The YbjN domain-containing protein from Pasteurellaceae poses a mixed chemical problem: a binder has to cover hydrophobic side chains on a largely helical surface while accommodating the charged residues among them. The binder here is a nanobody, and each chain is numbered sequentially. All structures and outcomes below are model predictions, not experimental results.

Target: MSSSYEEVFDEFTDRQLVSILEEADYENVRIVKRGLIAFTRDGMNYLISNGYDDGSIEIFMAFSDIDISFKEMNEWNCEKRFVTVYKNDDGKVCLKMSLESGMTEAYLLKSINRFITVQKIFSLSRLGGLASLLKMFK

Starting binder: EVQLVESGGGLVQPGRSLTLSCAASGFLFSYSIMGWYRQAPGKQRELVAAIVNKKIVYADSVKGRFTISRDNAKNSIYLQMNSLRPEDTALYYCAALDLDNDRPYWGQGTQVTVSS

Predicted complex (target, then binder):
């Protein structure tokens, strides 16, 4: 592990974020534009917004097609920590996690993994395939 | 350390009811997939019921008779078993699926015996 793994950063550069994601074996990591990094994991597309003014990090993903009401989204937001669900300007259902500045590389990676795990739980609760998955455990 | 502790098993007559409880600790309960599995002697462990967030899955053999519920404040799941049949006789396990590590955690099990 590099010494930067334990170092606290008030902010990351876009290139640092790309390097961190690539070293953690995320796929298709790229800078979409200044302050916006894309990556994939398990066939899902994710975005990181790199805050220039305050060093904050936001992790996003959007569903192309998912059936959830505003009431159900509000219930999720009231009951669940870490990840917010909302509709964007295009009407797509999105998940977001916001991180305050002043973190280690290890904490950032842990947070990205938390976002993806919560997204998987959200997806399993709204989409198909849960019964087949559960029957495989013996 | 993940701990799952089942309770509520016992010997009951056919047609009667039991409620199983499972107390969990050592993980983010509200974000977990929780379930009940059972194993009869000489058979493989099989899914009975599971819950992820508000979505519930039941095995066909128990639909309409068993009800799973979750109480996040108590870190617990429950299995209400009604209209019990001799074929429901089994060791019942509480399970937690940890998607971070893609492996299940199991309790020690609680025995349910349905017999005249």
């Amino acid at each position: 592990m590099s010494s930067s793994y334990e170092e606290v950063f008030d902010e990351f550069t876009d290139r640092q974020l790309v390097s961190i994601l690539e070293e953690a074996d995320y796929e298709n990591v790229r800078i979409v534009k200044r302050g916006l990094i894309a990556f994939t994991r398990d066939g899902m597309n994710y975005l990181i917004s790199n805050g220039y003014d305050d060093g904050s990090i936001e992790i996003f993903m959007a569903f192309s097609d998912i059936d959830i009401s505003f009431k159900e989204m509000n219930e999720w937001n009231c009951e669940k920590r870490f990840v917010t669900v909302y509709k964007n300007d295009d009407g797509k259902v999105c998940l977001k996690m916001s991180l305050e500045s002043g973190m280690t590389e290890a904490y950032l990676l842990k947070s990205i993994n938390r976002f993806i795990t919560v997204q998987k739980i959200f997806s399993l609760s709204r989409l198909g395939g849960l019964a087949s998955l559960l029957k495989m455990f013996k | 350390e993940v701990q799952l502790v089942e309770s509520g098993g016992g010997l009951v007559q056919p047609g009667r009811s039991l409620t199983l409880s499972c107390a969990a600790s050592g993980f983010l309960f509200s974000y977990s997939i929780m379930g009940w599995y059972r194993q009869a002697p000489g058979k493989q462990r099989e899914l009975v019921a599971a819950i992820v967030n508000k979505k519930i899955v039941y095995a066909d053999s128990v639909k309409g008779r068993f009800t799973i519920s979750r109480d996040n404040a108590k870190n617990s799941i429950y299995l209400q078993m009604n209209s019990l049949r001799p074929e429901d006789t089994a060791l019942y396990y509480c399970a937690a699926l940890d998607l971070d590590n893609d492996r299940p955690y199991w309790g020690q099990g609680t025995q349910v015996t349905v017999s005249s």

In the starting model, the binder's CDR1 lies against target Trp76, Lys80 and Phe82, CDR2 reaches target Ile121 and Leu130, and CDR3 and the framework cover target Leu134 and Phe137. Each step is compared with the baseline, the best design so far.

## Step 1: p.Tyr31Asn + p.Lys54Thr

Put simply, p.Tyr31Asn + p.Lys54Thr is predicted to make the binder stick less tightly. Binder Tyr31 packs against target Trp76, Lys80, Arg81, Phe82 and Val118, while binder Lys54 forms salt bridges with target Glu75 and Glu79. The variant cannot be placed reliably, and losing either side chain could be responsible.

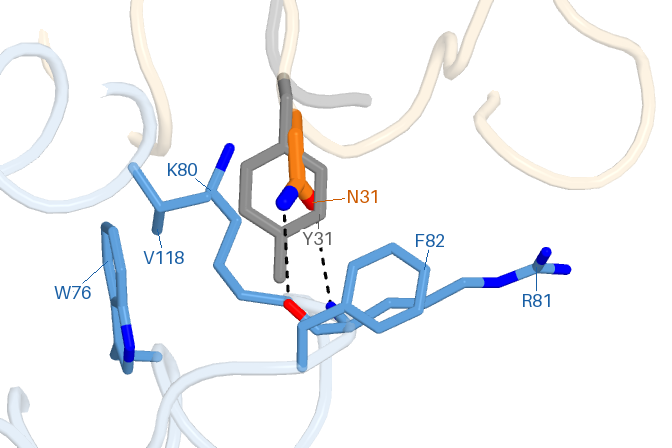
The p.Tyr31Asn edit, old side chain gray and new orange, with target Trp76, Arg81 and Phe82 in blue. These views use one predicted model apiece and draw its polar contacts as dashes; the text goes by what most predictions agree on, which may be fewer bonds.

## Step 2: p.Asn53Asp

Following p.Asn53Asp, the binder is expected to bind more tightly. In CDR2, a hydrogen bond to target Lys80 gives way to salt bridges with target Lys80 and Arg126. These presumably outweigh repulsion from nearby target Glu79. The edit enters the baseline.

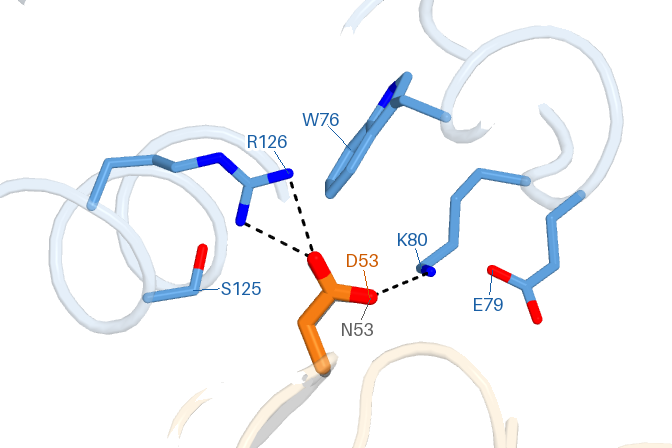
The p.Asn53Asp edit with target Glu79, Lys80 and Arg126.

## Step 3: p.Tyr31Asn + p.Arg103Lys

Here p.Tyr31Asn + p.Arg103Lys is examined, and predicted binding is diminished. Binder Asn31 only grazes the patch that tyrosine covers, and the hydrogen bond to the target's Arg81 backbone disappears. Binder position 103 hardly engages the target either way, so the missing ring is the likelier cause.

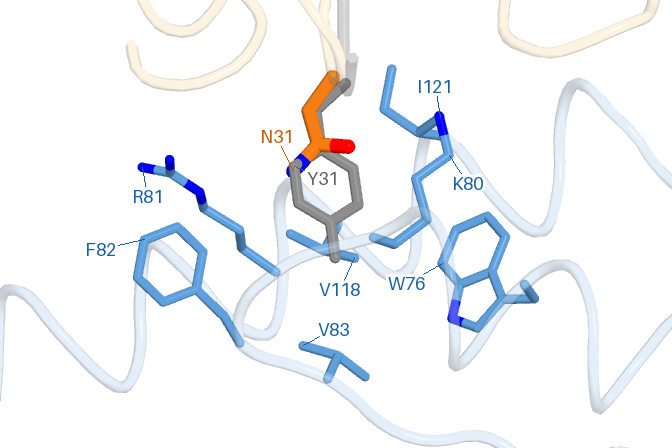
The p.Tyr31Asn edit with target Arg81, Val118 and Ile121.

## Step 4: p.Leu28Glu

The edit p.Leu28Glu seems to leave computed affinity about intact. In CDR1, leucine rests against target Phe82 and Arg114, whereas glutamate keeps only the Phe82 contact and forms no salt bridge. The baseline retains leucine.

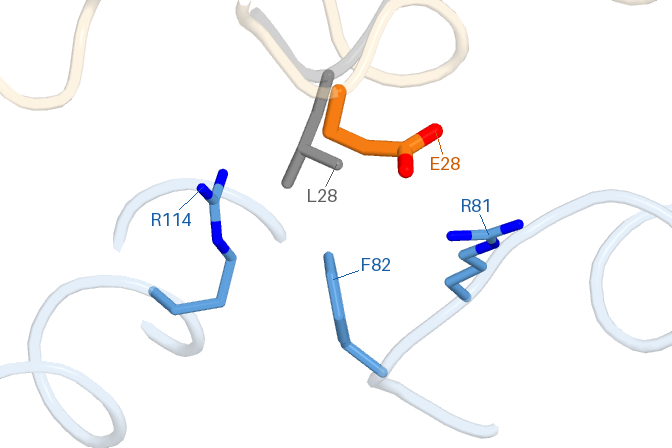
The p.Leu28Glu edit with target Phe82 and Arg114.

## Step 5: p.Val52Ile

Put simply, p.Val52Ile loosens predicted binding. Both side chains sit against target Ile121, Leu124, Ser125 and Leu130, and contacts elsewhere are both gained and lost. The contacts do not explain the decline.

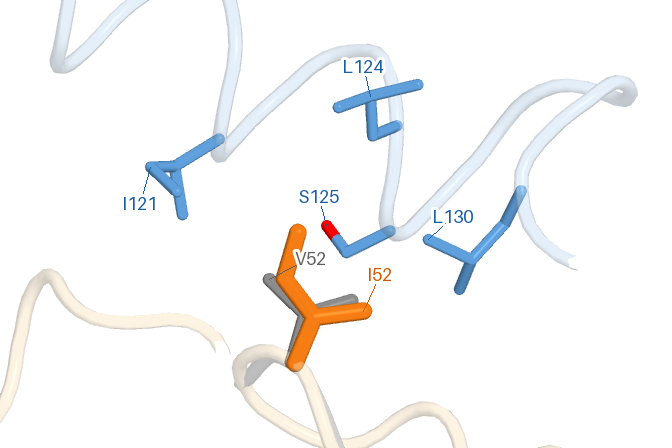
The p.Val52Ile edit with target Ile121, Leu124, Ser125 and Leu130.

## Step 6: p.Ser30Trp + p.Val57Trp

Following p.Ser30Trp + p.Val57Trp, the binder is expected to bind far less tightly. Binder position 30 stays peripheral, while position 57 trades target Leu130 and Ala131 for Leu134. The bulky indoles may fit poorly, though their effects cannot be separated.

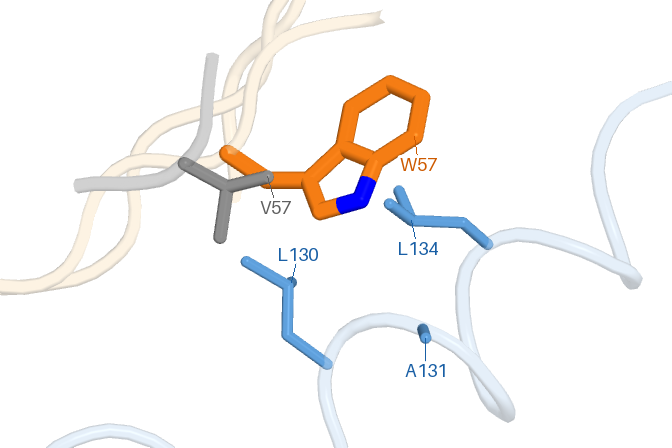
The p.Val57Trp edit with target Leu130, Ala131 and Leu134.

## Step 7: p.Leu28Asp + p.Asp102Asn

Here the edits are p.Leu28Asp + p.Asp102Asn, and modelled binding is diminished. Binder Asp28 replaces leucine's packing with a salt bridge to target Arg114, and binder Asn102 settles against target Phe137. These contacts look reasonable and leave the result unexplained: a new salt bridge does not guarantee a better design.

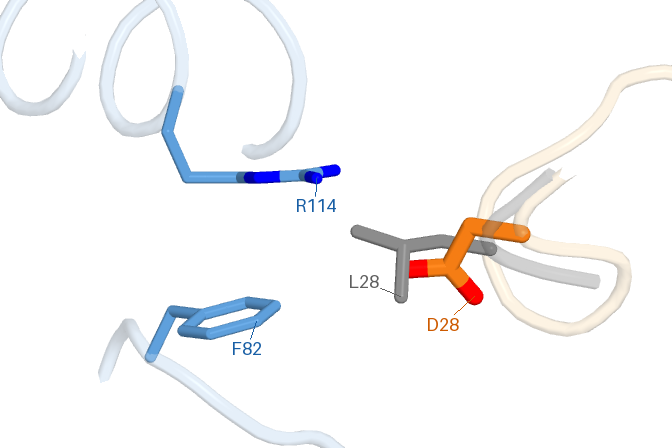
The p.Leu28Asp edit with target Phe82 and Arg114.

## Step 8: p.Tyr31Val + p.Arg103Tyr

The pair p.Tyr31Val + p.Arg103Tyr seems to diminish predicted affinity. Binder Val31 keeps target Lys80 and Val118 but loses Trp76, Arg81 and Ile121, while binder position 103 still only brushes target Phe137. A small hydrophobe probably lacks tyrosine's reach.

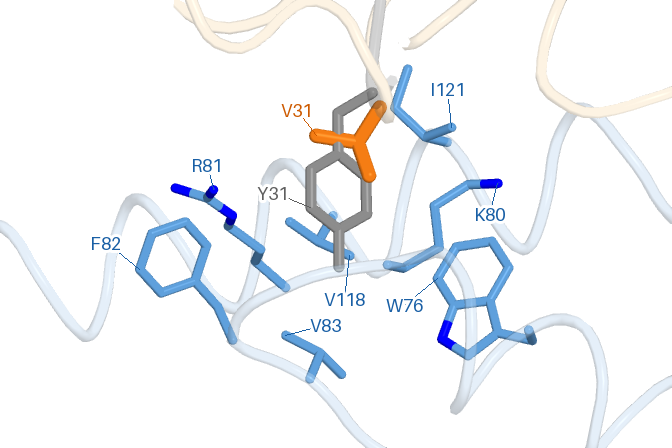
The p.Tyr31Val edit with target Trp76, Lys80 and Val118.

## Step 9: p.Val52Tyr

Put simply, p.Val52Tyr makes the modelled binder stick far less tightly. Valine nestles among target Ile121, Leu124, Ser125 and Leu130, where a phenol ring may be too large. That remains an inference, since the variant yields no dependable bound structure.

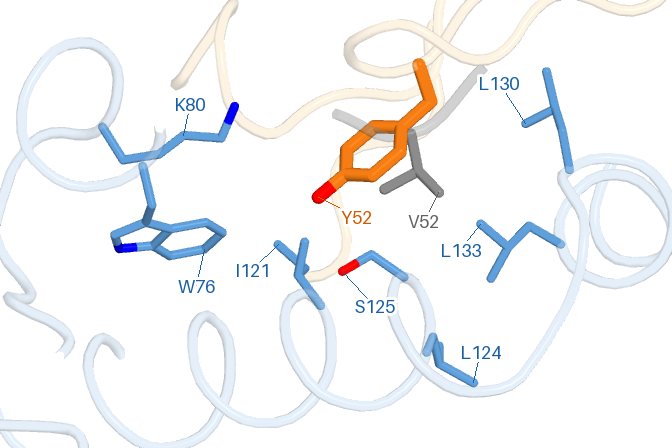
The p.Val52Tyr edit with target Ile121, Leu124 and Leu130.

## Step 10: p.Asp53Trp

Following p.Asp53Trp, the binder is expected to bind about as tightly as the baseline. The salt bridges go, but tryptophan lies against target Trp76, Lys80 and Ser125 and hydrogen bonds to target Glu79. These contacts apparently compensate for the lost charge pairing. Aspartate stays.

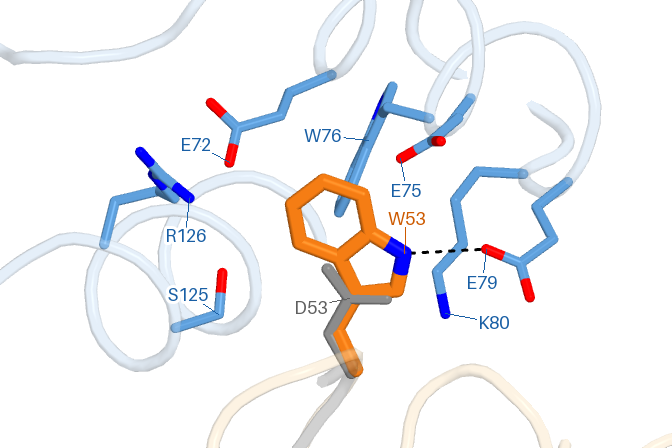
The p.Asp53Trp edit with target Trp76, Glu79 and Lys80.

## Step 11: p.Asp100Ser + p.Pro104Arg

Here p.Asp100Ser + p.Pro104Arg is examined, and predicted binding is enhanced. In CDR3, binder Asp100 hydrogen bonds to target Thr117; serine instead packs there and makes a backbone hydrogen bond to target Asn113. Binder Arg104 keeps proline's contact with target Phe137 and adds a hydrogen bond to its backbone.

CDR1 also changes partners: Tyr31 leaves target Trp76 and gains target Arg114 and Thr117, while binder Leu28 loses its packing. Neither edit can be credited alone, and both enter the baseline.

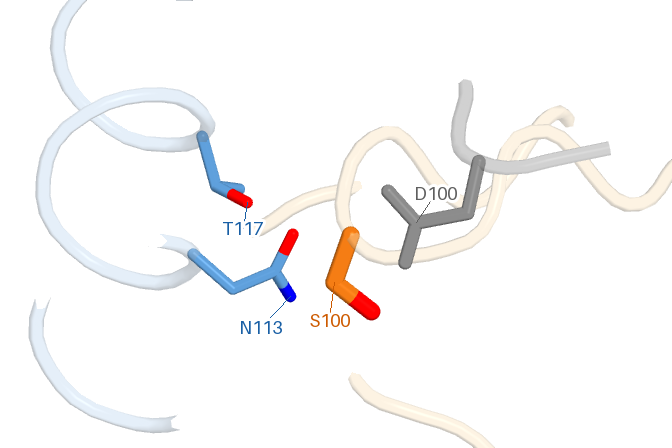
The p.Asp100Ser edit with target Asn113 and Thr117, the old binder overlaid on the new pose.

## Step 12: p.Leu28Glu

On this baseline, p.Leu28Glu seems to enhance predicted affinity. Leucine now has no stable partner, and glutamate forms a salt bridge with target Arg114. The same edit is neutral in step 4, plausibly because there it sacrifices packing and gains no bridge. Glutamate is carried forward.

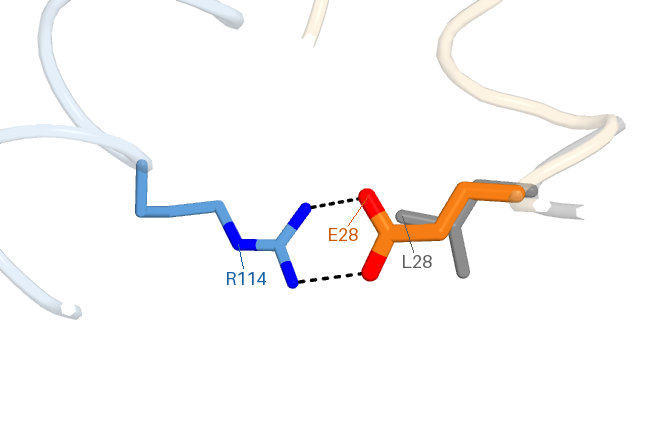
The p.Leu28Glu edit with target Arg114.

## Step 13: p.Asp53Ser

Put simply, p.Asp53Ser is predicted to weaken binding. A salt bridge to target Lys80 and packing against target Ile121 shrink to a hydrogen bond with Lys80. Like asparagine, serine offers neither aspartate's charge nor tryptophan's broad surface, which may explain the loss.

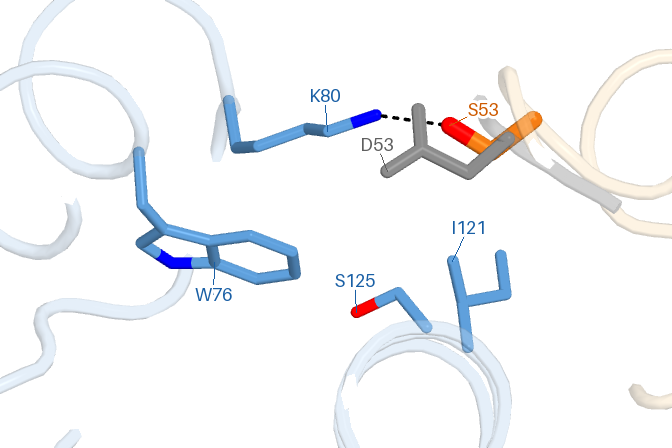
The p.Asp53Ser edit with target Lys80 and Ile121.

## Step 14: p.Tyr31Leu + p.Val52Phe

Following p.Tyr31Leu + p.Val52Phe, the binder is expected to bind far less tightly. Binder Tyr31 covers target Arg114, Thr117, Val118 and Ile121, but leucine merely skims Ile121. Binder Phe52 gains target Ile121 and loses Leu130. The pose shifts and binder Glu28 loses its salt bridge, suggesting that the pair disturbs the overall fit.

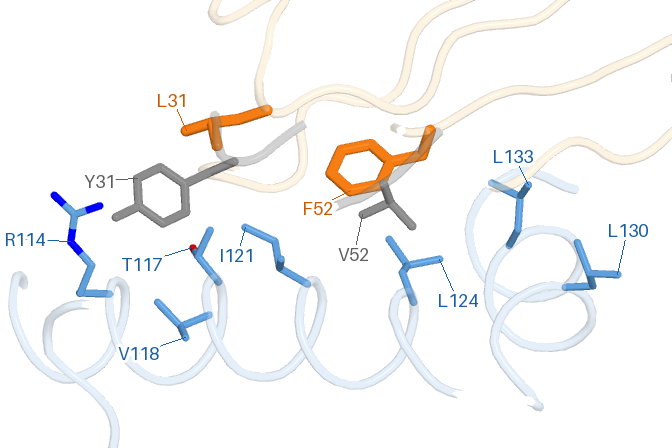
The p.Tyr31Leu + p.Val52Phe edits with target Arg114, Ile121 and Leu130.

## Step 15: p.Tyr31Arg + p.Val52Leu

Here the edits are p.Tyr31Arg + p.Val52Leu, and computed binding is diminished. Binder Arg31 loses target Thr117 and Val118 and puts a positive charge beside target Arg114. Binder Leu52 keeps valine's contacts and adds target Ile121 and Ser125. Repulsion and lost packing are plausible causes, although leucine's bulk may contribute.

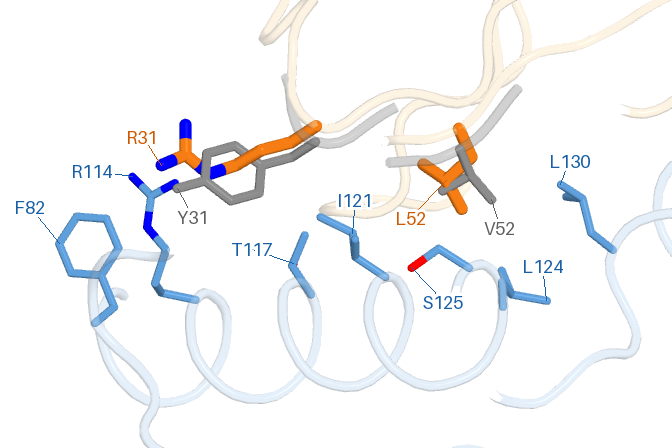
The p.Tyr31Arg + p.Val52Leu edits with target Arg114, Ile121 and Leu124.

## Step 16: p.Val52Ile

This time p.Val52Ile seems to leave predicted affinity about intact. Isoleucine keeps target Leu124 and Leu130 and adds Ser125, while binder Ile33 loses contact with both leucines. Given step 5, tolerance for the extra carbon appears to depend on context. Valine stays.

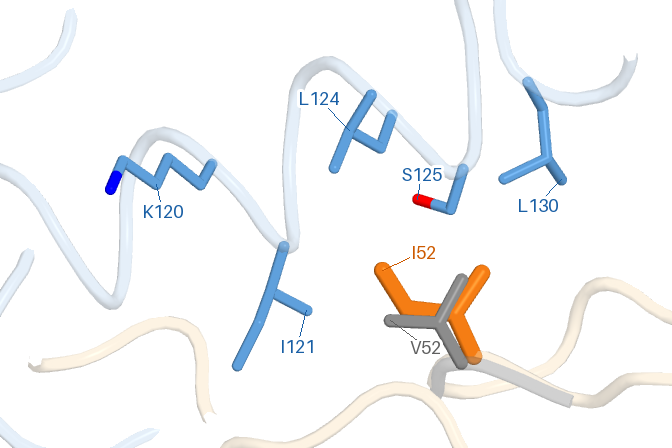
The p.Val52Ile edit with target Leu124, Ser125 and Leu130.

## Step 17: p.Ser100Ile

Put simply, p.Ser100Ile makes the modelled binder stick less tightly. Contacts with target Asn113 and Thr117 persist, but neighbouring binder Leu99 switches from target Lys120 and Leu124 to Thr117 and Ile121. The cost may lie in this rearrangement of the loop.

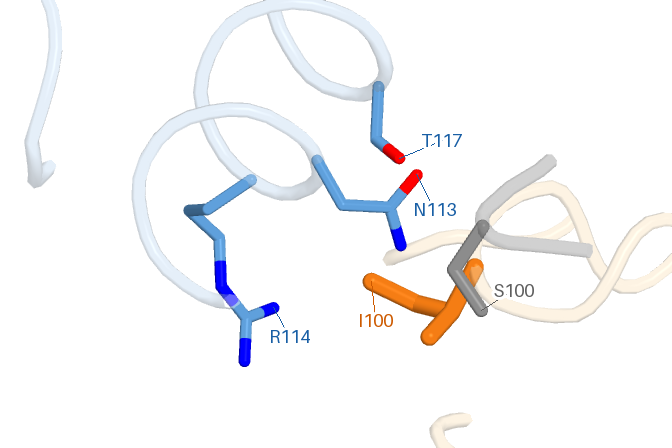
The p.Ser100Ile edit with target Asn113, Arg114 and Thr117.

## What the target wants

The best design comes from step 12 and carries p.Leu28Glu + p.Asn53Asp + p.Asp100Ser + p.Pro104Arg. Its interface is confidently modelled, and its predicted binding is far better than that of the start.

Final binder: EVQLVESGGGLVQPGRSLTLSCAASGFEFSYSIMGWYRQAPGKQRELVAAIVDKKIVYADSVKGRFTISRDNAKNSIYLQMNSLRPEDTALYYCAALDLSNDRRYWGQGTQVTVSS

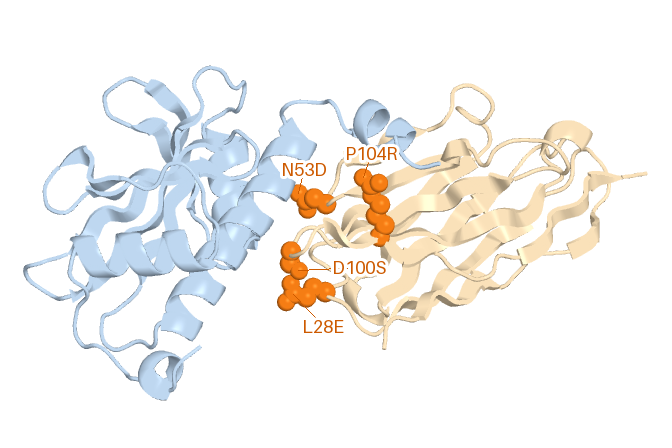
The final complex, target pale blue and binder pale orange, with side chains that differ from the start as orange spheres.

The predictions favor a closely fitted hydrophobic centre. Binder Tyr31 covers the target helix from Arg114 to Ile121, and every variant replacing it fares worse, though each also carries a second edit. Binder position 52 suits a compact valine against target Leu124 and Leu130. Binder Ile33, Tyr37, Leu47, Ala50, Leu97 and Leu99 extend the packing, but their preferences are untested.

Around that centre, the predictions favor complementary charges: binder Glu28 against target Arg114, given the edited CDR3, and binder Asp53 against target Lys80, where tryptophan is comparable on an earlier baseline. Binder Lys54 remains paired with target Glu79. In CDR3, they favor a small serine at position 100 together with arginine at 104.

They argue against aromatic rings at binder position 52, paired tryptophans at 30 and 57, small neutral side chains at 53, isoleucine at 100, and giving up the tyrosine at 31.